Student: How does a binder grip a surface that is crowded with glutamates yet has greasy side chains in between? The target is 2-aminomuconate deaminase from Burkholderiaceae, and the binder is a 94-residue miniprotein.

Target sequence: MDTSDALPAGGHYNKWRVVGDLMFFAGQVPRDDDRKILGETLEEQTVATIRNVQKVLQSAGCDLKDLVQIRAYLADPSDFSRFNSVYAEVMGEIRPPRTMISCQLNGVLVEIDGVAAKPSV

Starting binder: NSAGRANTPADRRRLARLKRRMKRLSDQNFDVIWSMAKAQHRLEKRLRRIAKNGEGGAGEARAAFAAEMARKKKKLRRVQRQMRETERQIQALQ

Here is the predicted structure of the unmutated complex.
């Protein structure tokens, strides 16, 4: 198995940071706390990834409805249509501005980062 | 004027209950969609095996999948409706 363990440990970053009323979160991937990949298919991994986005948002007092921008990274550009279908199902009426990029990912099919606006106090 | 709605101890307790309900509904939304993704994956694997081995049963597999998905979509619509209702109630107290 080709693993990313050949690179220096890259864990020196915050999962999220607040500047003013904006909350920025680091890329979320379809992995559990033990870094095990959640899901075998693009659809499964997308559900798992968005659920992880919700978790990081909630740790900062935000939720999916507070998203003001996201970026989605797909390992395989042919997955765009499938991603859009399952993404729409999960997100429902929540439709933040979104940029999609195709790029090589580290063992996963999808990654998402973004920005939320903190709810008014 | 919303001075009395979110300011009383009772209103704060109701808001907390609504937020816990939203959390449970959100989990159900993810769980249902996850189960739909799993069902789709199972069908795809079944159909590949049928085609590879020259087996019968593709029509039956697709029909069972359609019935399963119809049930899951009905549950999904119900959960999402409840989420919208709960969000409106939360907004009314904020």
């Amino acid at each position: 198995m080709d693993t990313s363990d050949a690179l220096p440990a890259g864990g020196h970053y915050n999962k999220w940071r607040v500047v003013g009323d904006l909350m920025f979160f680091a890329g979320q991937v379809p992995r559990d706390d033990d870094r095990k990949i959640l899901g075998e298919t693009l659809e499964e991994q997308t559900v798992a990834t968005i659920r992880n986005v919700q978790k990081v948002l909630q740790s900062a007092g935000c939720d999916l409805k507070d998203l003001v921008q996201i970026r989605a990274y797909l390992a395989d550009p042919s997955d765009f249509s499938r991603f859009n279908s399952v993404y729409a199902e999960v997100m429902g009426e929540i439709r933040p501005p979104r940029t999609m990029i195709s790029c090589q990912l580290n063992g996963v099919l999808v990654e998402i980062d973004g920005v939320a606006a903190k709810p008014s106090v | 004027n919303s001075a009395g709605r979110a300011n009383t101890p009772a209103d704060r307790r109701r808001l907390a209950r609504l937020k816990r309900r939203m959390k449970r509904l959100s989990d159900q939304n993810f769980d249902v969609i996850w189960s739909m993704a799993k069902a789709q994956h199972r069908l795809e694997k079944r159909l590949r095996r049928i085609a590879k081995n020259g087996e019968g049963g593709a029509g039956e597999a697709r029909a069972a999948f359609a019935a399963e998905m119809a049930r899951k979509k009905k549950k999904l619509r119900r959960v999402q409706r409840q989420m919208r209702e709960t969000e409106r109630q939360i907004q009314a107290l904020q």

Tutor: It has to cover the nonpolar parts while leaving the charges with partners or water. All the structures and outcomes we discuss are computed, not measured.

The binder's first helix lies along the site. Its Phe30, Ile33 and Trp34 cover a patch that includes target Val47, Ile50 and Val90, while its Asp27 and Asp31 pair with target Arg51. Farther along, its Ala37, Lys38 and His41 face an acidic stretch of target Glu40, Glu43 and Glu44. The second helix reaches target Glu89 and Lys65. Each mutant carries one swap in the binder and is compared with the baseline, the best design so far.

Student: Does predicted binding rise after swapping phenylalanine 30 to glutamine?

Tutor: No, it falls sharply. Phe30 rests against target Ile50, Arg51, Gln54 and Val90, whereas the mutant cannot be placed on the target with any certainty. A flexible, polar amide is probably a poor substitute for a broad nonpolar ring.

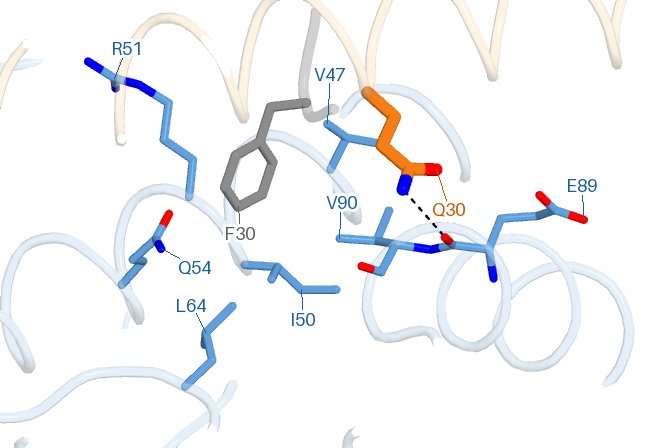
Phenylalanine 30 to glutamine near target Ile50, Arg51, Gln54 and Val90, with the old side chain in gray, the new one in orange and target residues in blue. In every panel, a dashed line is a polar contact in that particular model; the text counts only contacts that most of the models share.

Student: Is arginine 5 to serine predicted to improve on the baseline?

Tutor: No, the two are roughly equal. This position is in a binder loop, and neither side chain keeps a lasting hold on the target.

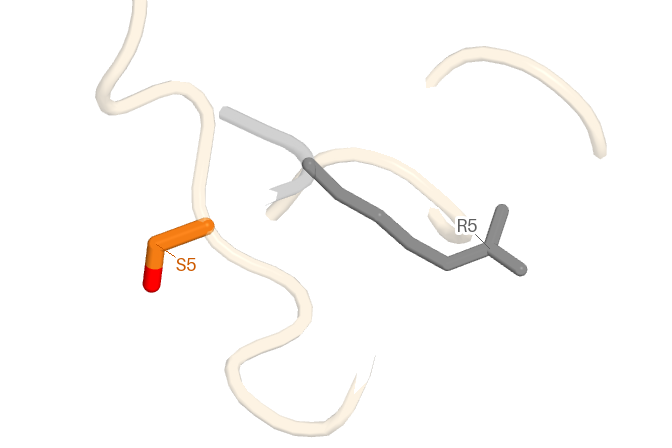
Arginine 5 to serine, with the old binder laid onto the new pose and no target residue close enough to draw.

Student: How does lysine 38 to arginine change binding?

Tutor: It leaves predicted binding as is. Lys38, on the first helix, lies against target Glu44 and forms a salt bridge with it. Arginine keeps the contact without the bridge, a hint that this charge pair contributes little.

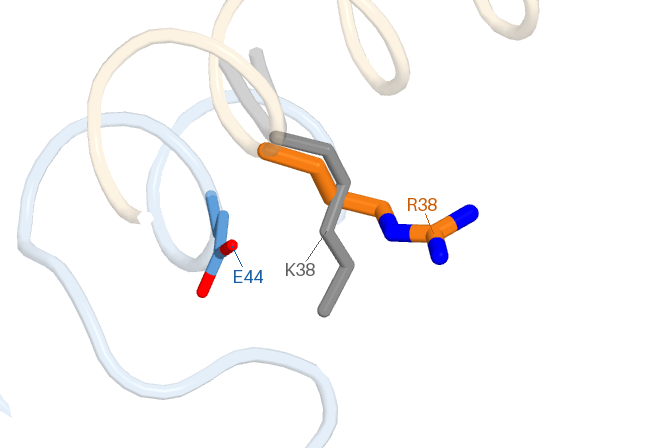
Lysine 38 to arginine beside target Glu44.

Student: I'm worried methionine 36 to tyrosine might wreck binding. Should I be?

Tutor: Yes, binding is predicted to worsen. Neither side chain at this first-helix position touches the target consistently, so the contacts don't explain the loss.

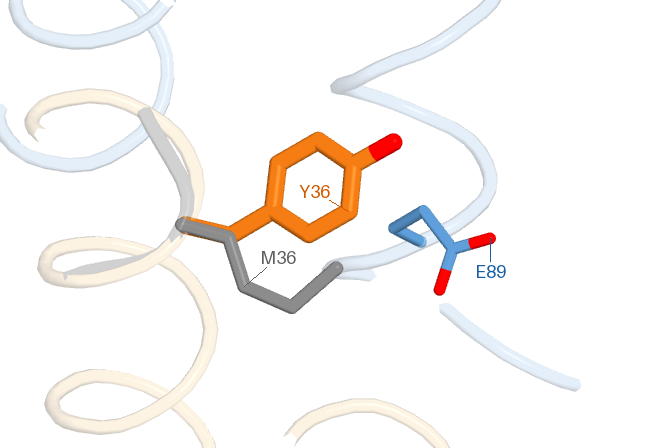
Methionine 36 to tyrosine near target Glu89.

Student: Does binding go up with phenylalanine 30 to tyrosine?

Tutor: No, it is predicted to drop. Tyrosine keeps the ring's contacts with target Ile50, Arg51, Gln54 and Val90, and even adds a hydrogen bond to Gln54. Perhaps fitting a hydroxyl into this partly greasy spot costs more than the bond repays.

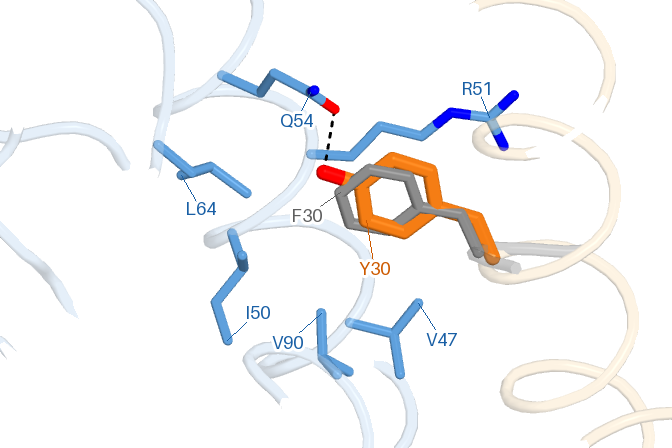
Phenylalanine 30 to tyrosine among target Ile50, Arg51, Gln54 and Val90.

Student: Would histidine 41 to asparagine be expected to beat the baseline?

Tutor: Yes, it is a predicted improvement. His41 simply leans on target Glu40 and Thr41. Asn41 stays against Thr41, also touches Glu44, and hydrogen-bonds to both Glu40 and Glu44. Elsewhere, binder Lys45 gains a salt bridge to target Glu40, while binder Glu87 slips off target Lys65. A compact amide that donates hydrogen bonds seems well suited to these carboxylates. This mutant becomes the baseline.

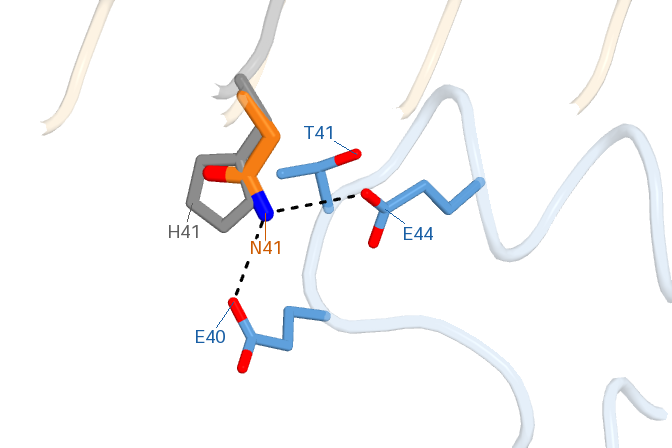
Histidine 41 to asparagine beside target Glu40, Thr41 and Glu44.

Student: What does alanine 37 to aspartate do to binding?

Tutor: It erodes predicted binding badly. Both side chains sit against target Glu43 and Glu44, but aspartate brings a negative charge right up to them, and binder Asn41 loses its hydrogen bond to Glu44. Repulsion is the likely cause, possibly with some crowding.

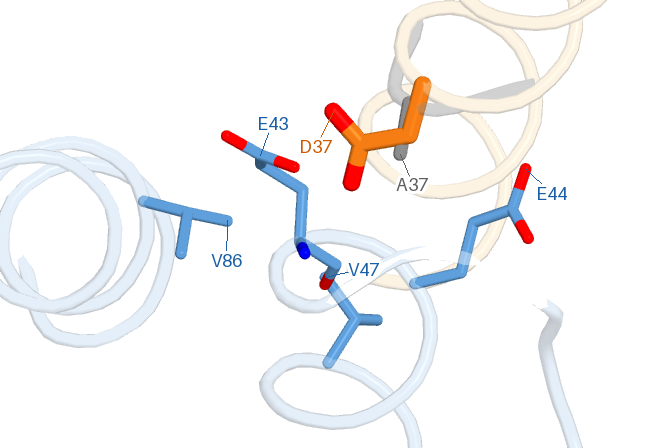
Alanine 37 to aspartate near target Glu43, Glu44, Val47 and Val86.

Student: Should I worry about lysine 38 to isoleucine?

Tutor: No, it seems to leave predicted binding alone. Isoleucine still touches target Glu44 but cannot form lysine's salt bridge. Like the arginine mutant, this suggests the bridge is dispensable.

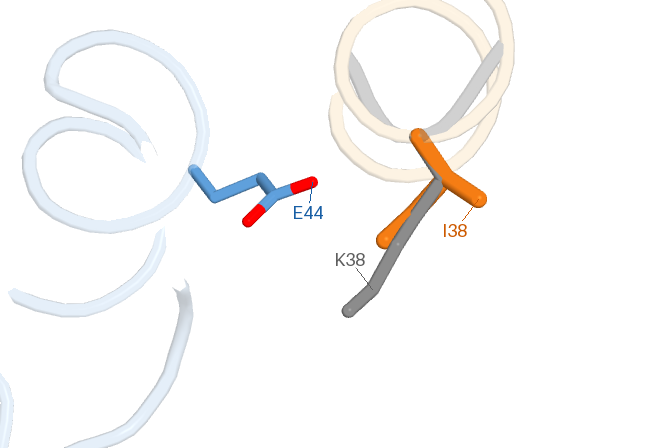
Lysine 38 to isoleucine beside target Glu44.

Student: Does phenylalanine 30 to arginine raise binding?

Tutor: No, the prediction falls steeply. The ring's contacts around target Ile50 and Val90 give way to no dependable docked arrangement. Arginine would put a charge onto a nonpolar patch, and next to the target's own Arg51, which plausibly makes matters worse.

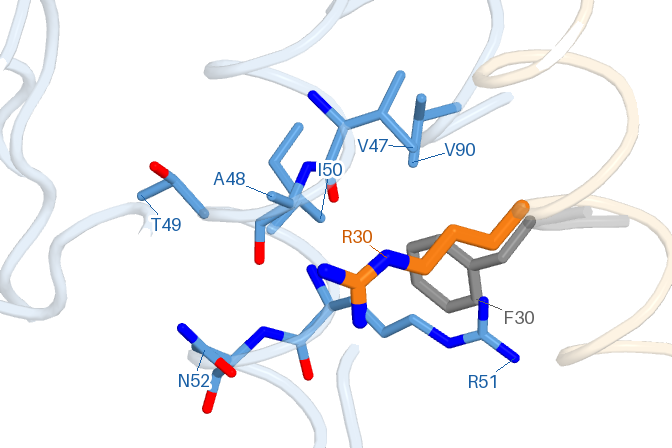
Phenylalanine 30 to arginine, laid onto the earlier design's pose, near target Val47, Ile50, Arg51 and Val90.

Student: Is glutamine 40 to leucine a predicted step up from the baseline?

Tutor: No, it comes out about even. Binder Gln40, on the first helix, only grazes target Glu43, and leucine settles more fully against it. A nonpolar side chain may have little to gain from so charged a neighbour.

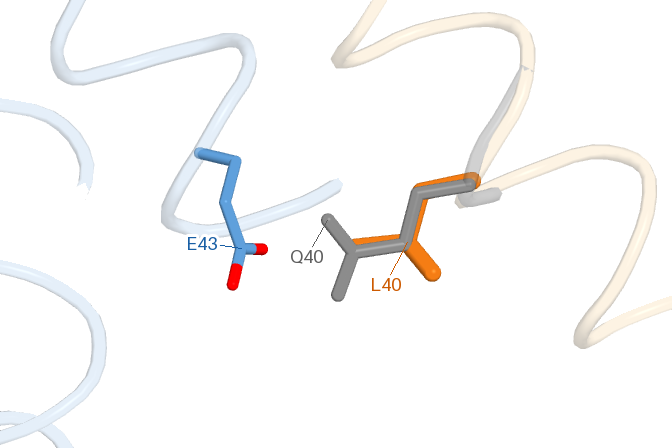
Glutamine 40 to leucine beside target Glu43.

Student: How does glutamate 87 to leucine affect binding?

Tutor: Predicted binding stays where it is. In this baseline, Glu87 on the second helix merely brushes target Lys65, and leucine has no regular partner on the target. There appears to be little to lose here.

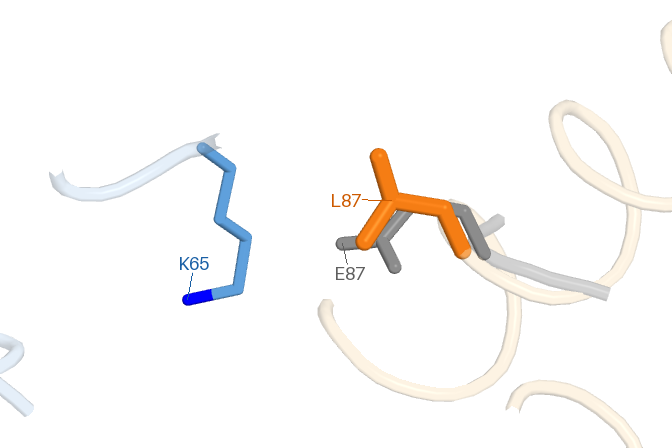
Glutamate 87 to leucine near target Lys65.

Student: Could isoleucine 33 to valine spoil binding?

Tutor: No, it is predicted to enhance it. In the baseline, Ile33 contacts target Glu89 and Val90. Valine, a carbon smaller, keeps those and also reaches Val47. Elsewhere, binder Met36 comes against target Glu89, binder Arg84 forms a salt bridge with target Glu93, and binder Arg5 hydrogen-bonds to the backbone of target Val121. The smaller side chain may let the helix seat more snugly. Val33 joins Asn41 in the baseline.

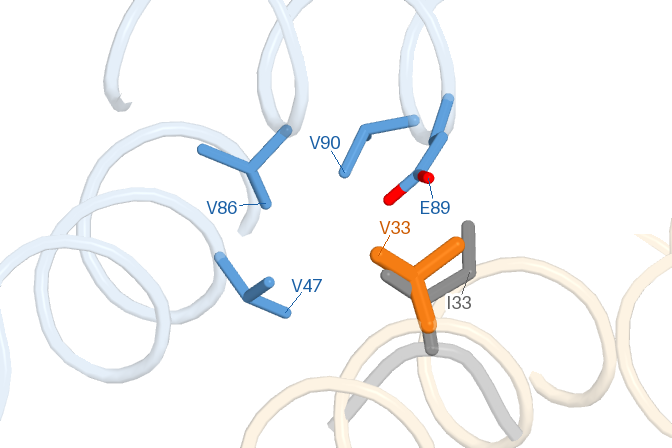
Isoleucine 33 to valine among target Val47, Val86, Glu89 and Val90.

Student: On this baseline, does binding rise with lysine 38 to arginine?

Tutor: No, the prediction stays flat. This time arginine keeps both the contact and the salt bridge with target Glu44, so the position looks tolerant with or without the bridge. Binder Arg5 loses its bond to target Val121 at no evident cost.

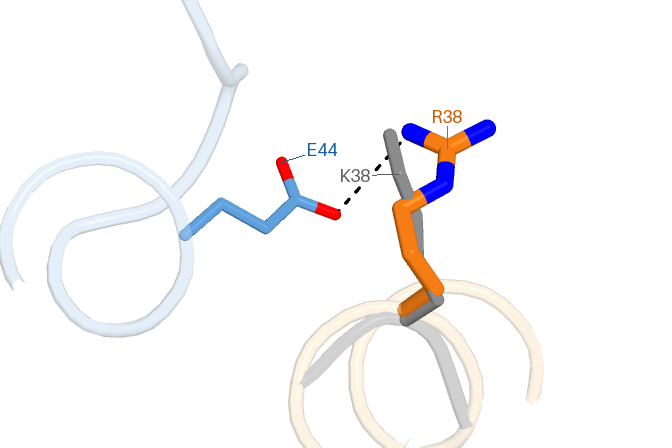
Lysine 38 to arginine next to target Glu44.

Student: Does glutamine 40 to histidine come out ahead of the baseline?

Tutor: No, it is a predicted step backward. Binder Gln40 now rests against target Glu43, and histidine fails to maintain that contact. Since leucine kept it and did no harm on the earlier baseline, the rigid ring may simply fit this spot less well.

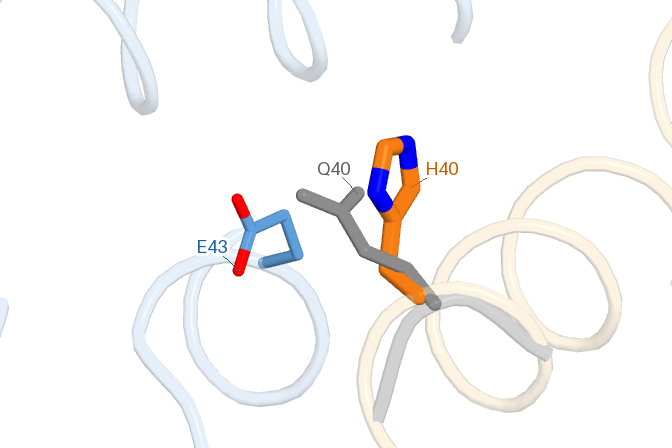
Glutamine 40 to histidine near target Glu43.

Student: What is the effect of lysine 73 to glutamine?

Tutor: Predicted binding is essentially unchanged. Lys73, on the second helix, just skims target Glu89, and glutamine hydrogen-bonds to it, while the bond from binder Arg5 to target Val121 disappears. A hydrogen bond at the rim probably does little more than replace one to water.

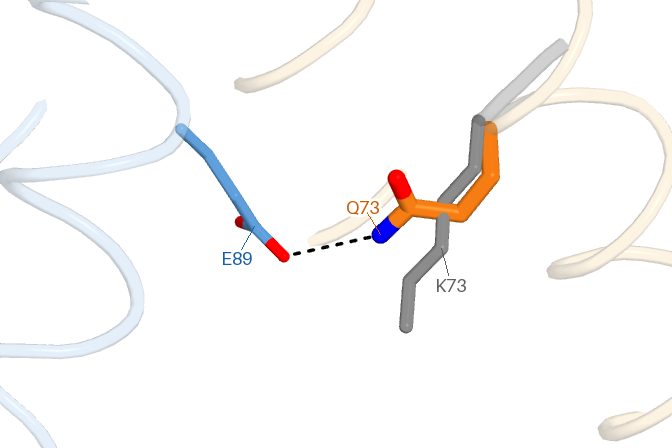
Lysine 73 to glutamine beside target Glu89.

Student: Is leucine 76 to tyrosine cause for concern?

Tutor: No, predicted binding holds steady. Both side chains lean from the second helix onto target Glu89, and tyrosine adds a hydrogen bond to its backbone. However, binder Gln80 loses its own bond to that backbone, binder Met36 leaves Glu89, and binder Arg5 lets go of target Val121. The gains and losses may cancel.

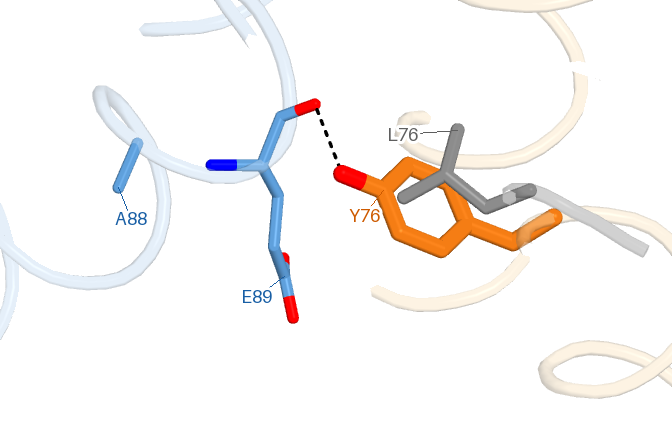
Leucine 76 to tyrosine near target Ala88 and Glu89.

Student: Does binding increase after phenylalanine 30 to histidine?

Tutor: No, it is predicted to fall. Histidine stays against target Ile50 and Arg51 and hydrogen-bonds to Gln54, but no longer reaches Val90. Binder Met36 and Arg5 lose their target contacts too. As with tyrosine, a ring seems enough to keep the binder in place, yet a polar one serves less well.

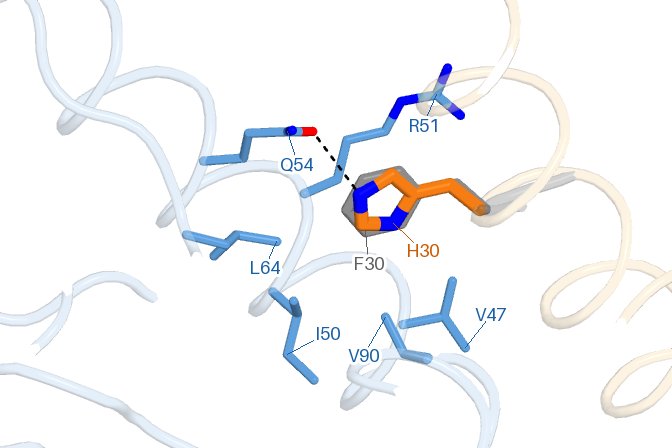
Phenylalanine 30 to histidine among target Ile50, Arg51, Gln54 and Val90.

Student: Is phenylalanine 30 to glutamate predicted to do better than the baseline?

Tutor: No, it does far worse. The ring's contacts are gone and no trustworthy pose emerges, even with target Arg51 nearby as a possible partner. With glutamine and arginine faring similarly, the position appears to need a nonpolar surface that neither charge can replace.

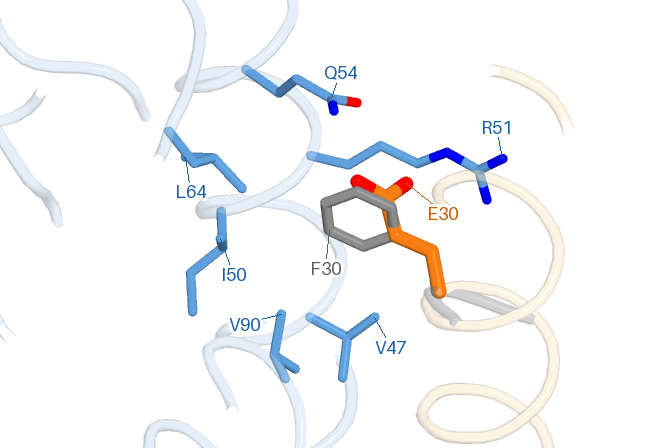
Phenylalanine 30 to glutamate, laid onto the earlier design's pose, near target Ile50, Arg51, Gln54 and Val90.

Student: How does arginine 84 to glutamate alter binding?

Tutor: It leaves predicted binding about the same. Arg84, on the second helix, touches target Glu93 and forms a salt bridge with it, and glutamate puts a like charge there instead. Glu93 is in a loop, where water and movement may soften the repulsion.

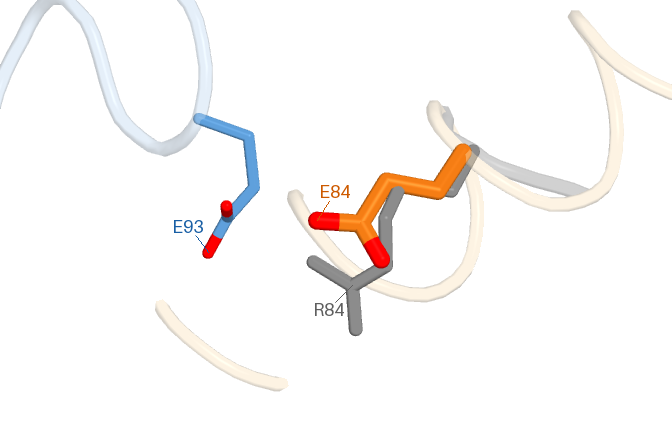
Arginine 84 to glutamate near target Glu93.

Student: Which design is best overall?

Tutor: The one carrying histidine 41 to asparagine and isoleucine 33 to valine. Its predicted binding is far better than that of the start, and its interface is modelled with confidence.

Final binder: NSAGRANTPADRRRLARLKRRMKRLSDQNFDVVWSMAKAQNRLEKRLRRIAKNGEGGAGEARAAFAAEMARKKKKLRRVQRQMRETERQIQALQ

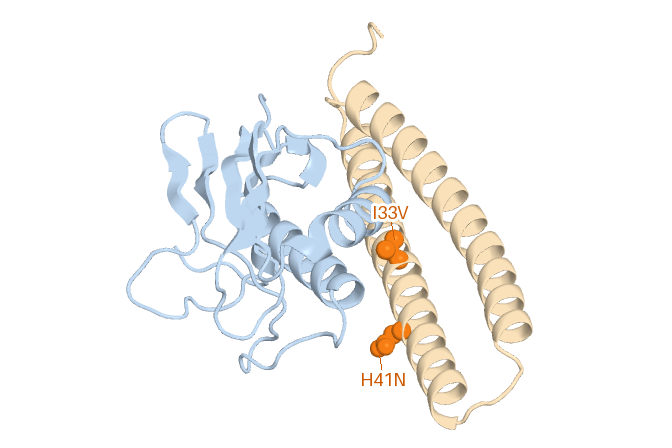
The whole final complex, with the target in pale blue, the binder in pale orange and the side chains that differ from the start as orange spheres.

Student: So what does this target want from a binder?

Tutor: The predictions favor a closely fitted nonpolar centre on the binder's first helix. That means phenylalanine at 30, against target Ile50, Arg51, Gln54 and Val90, and valine rather than isoleucine at 33, against target Val47, Glu89 and Val90. At the target's acidic stretch, they favor a small, uncharged alanine at binder position 37 and a hydrogen-bonding asparagine at 41. Binder Trp34 and the Asp27 and Asp31 salt bridges to target Arg51 are also part of the modelled interface, though no swap tests them.

Binder positions 5, 38, 73, 76, 84 and 87 tolerate the swaps tried, and neither an added hydrogen bond nor a lost salt bridge there shifts predicted binding much. The predictions argue against tyrosine at 36 and histidine at 40, and against polar rings at 30. Most of all, they disfavor a charged or flexible polar side chain at 30, and a negative charge at 37 beside the target's glutamates.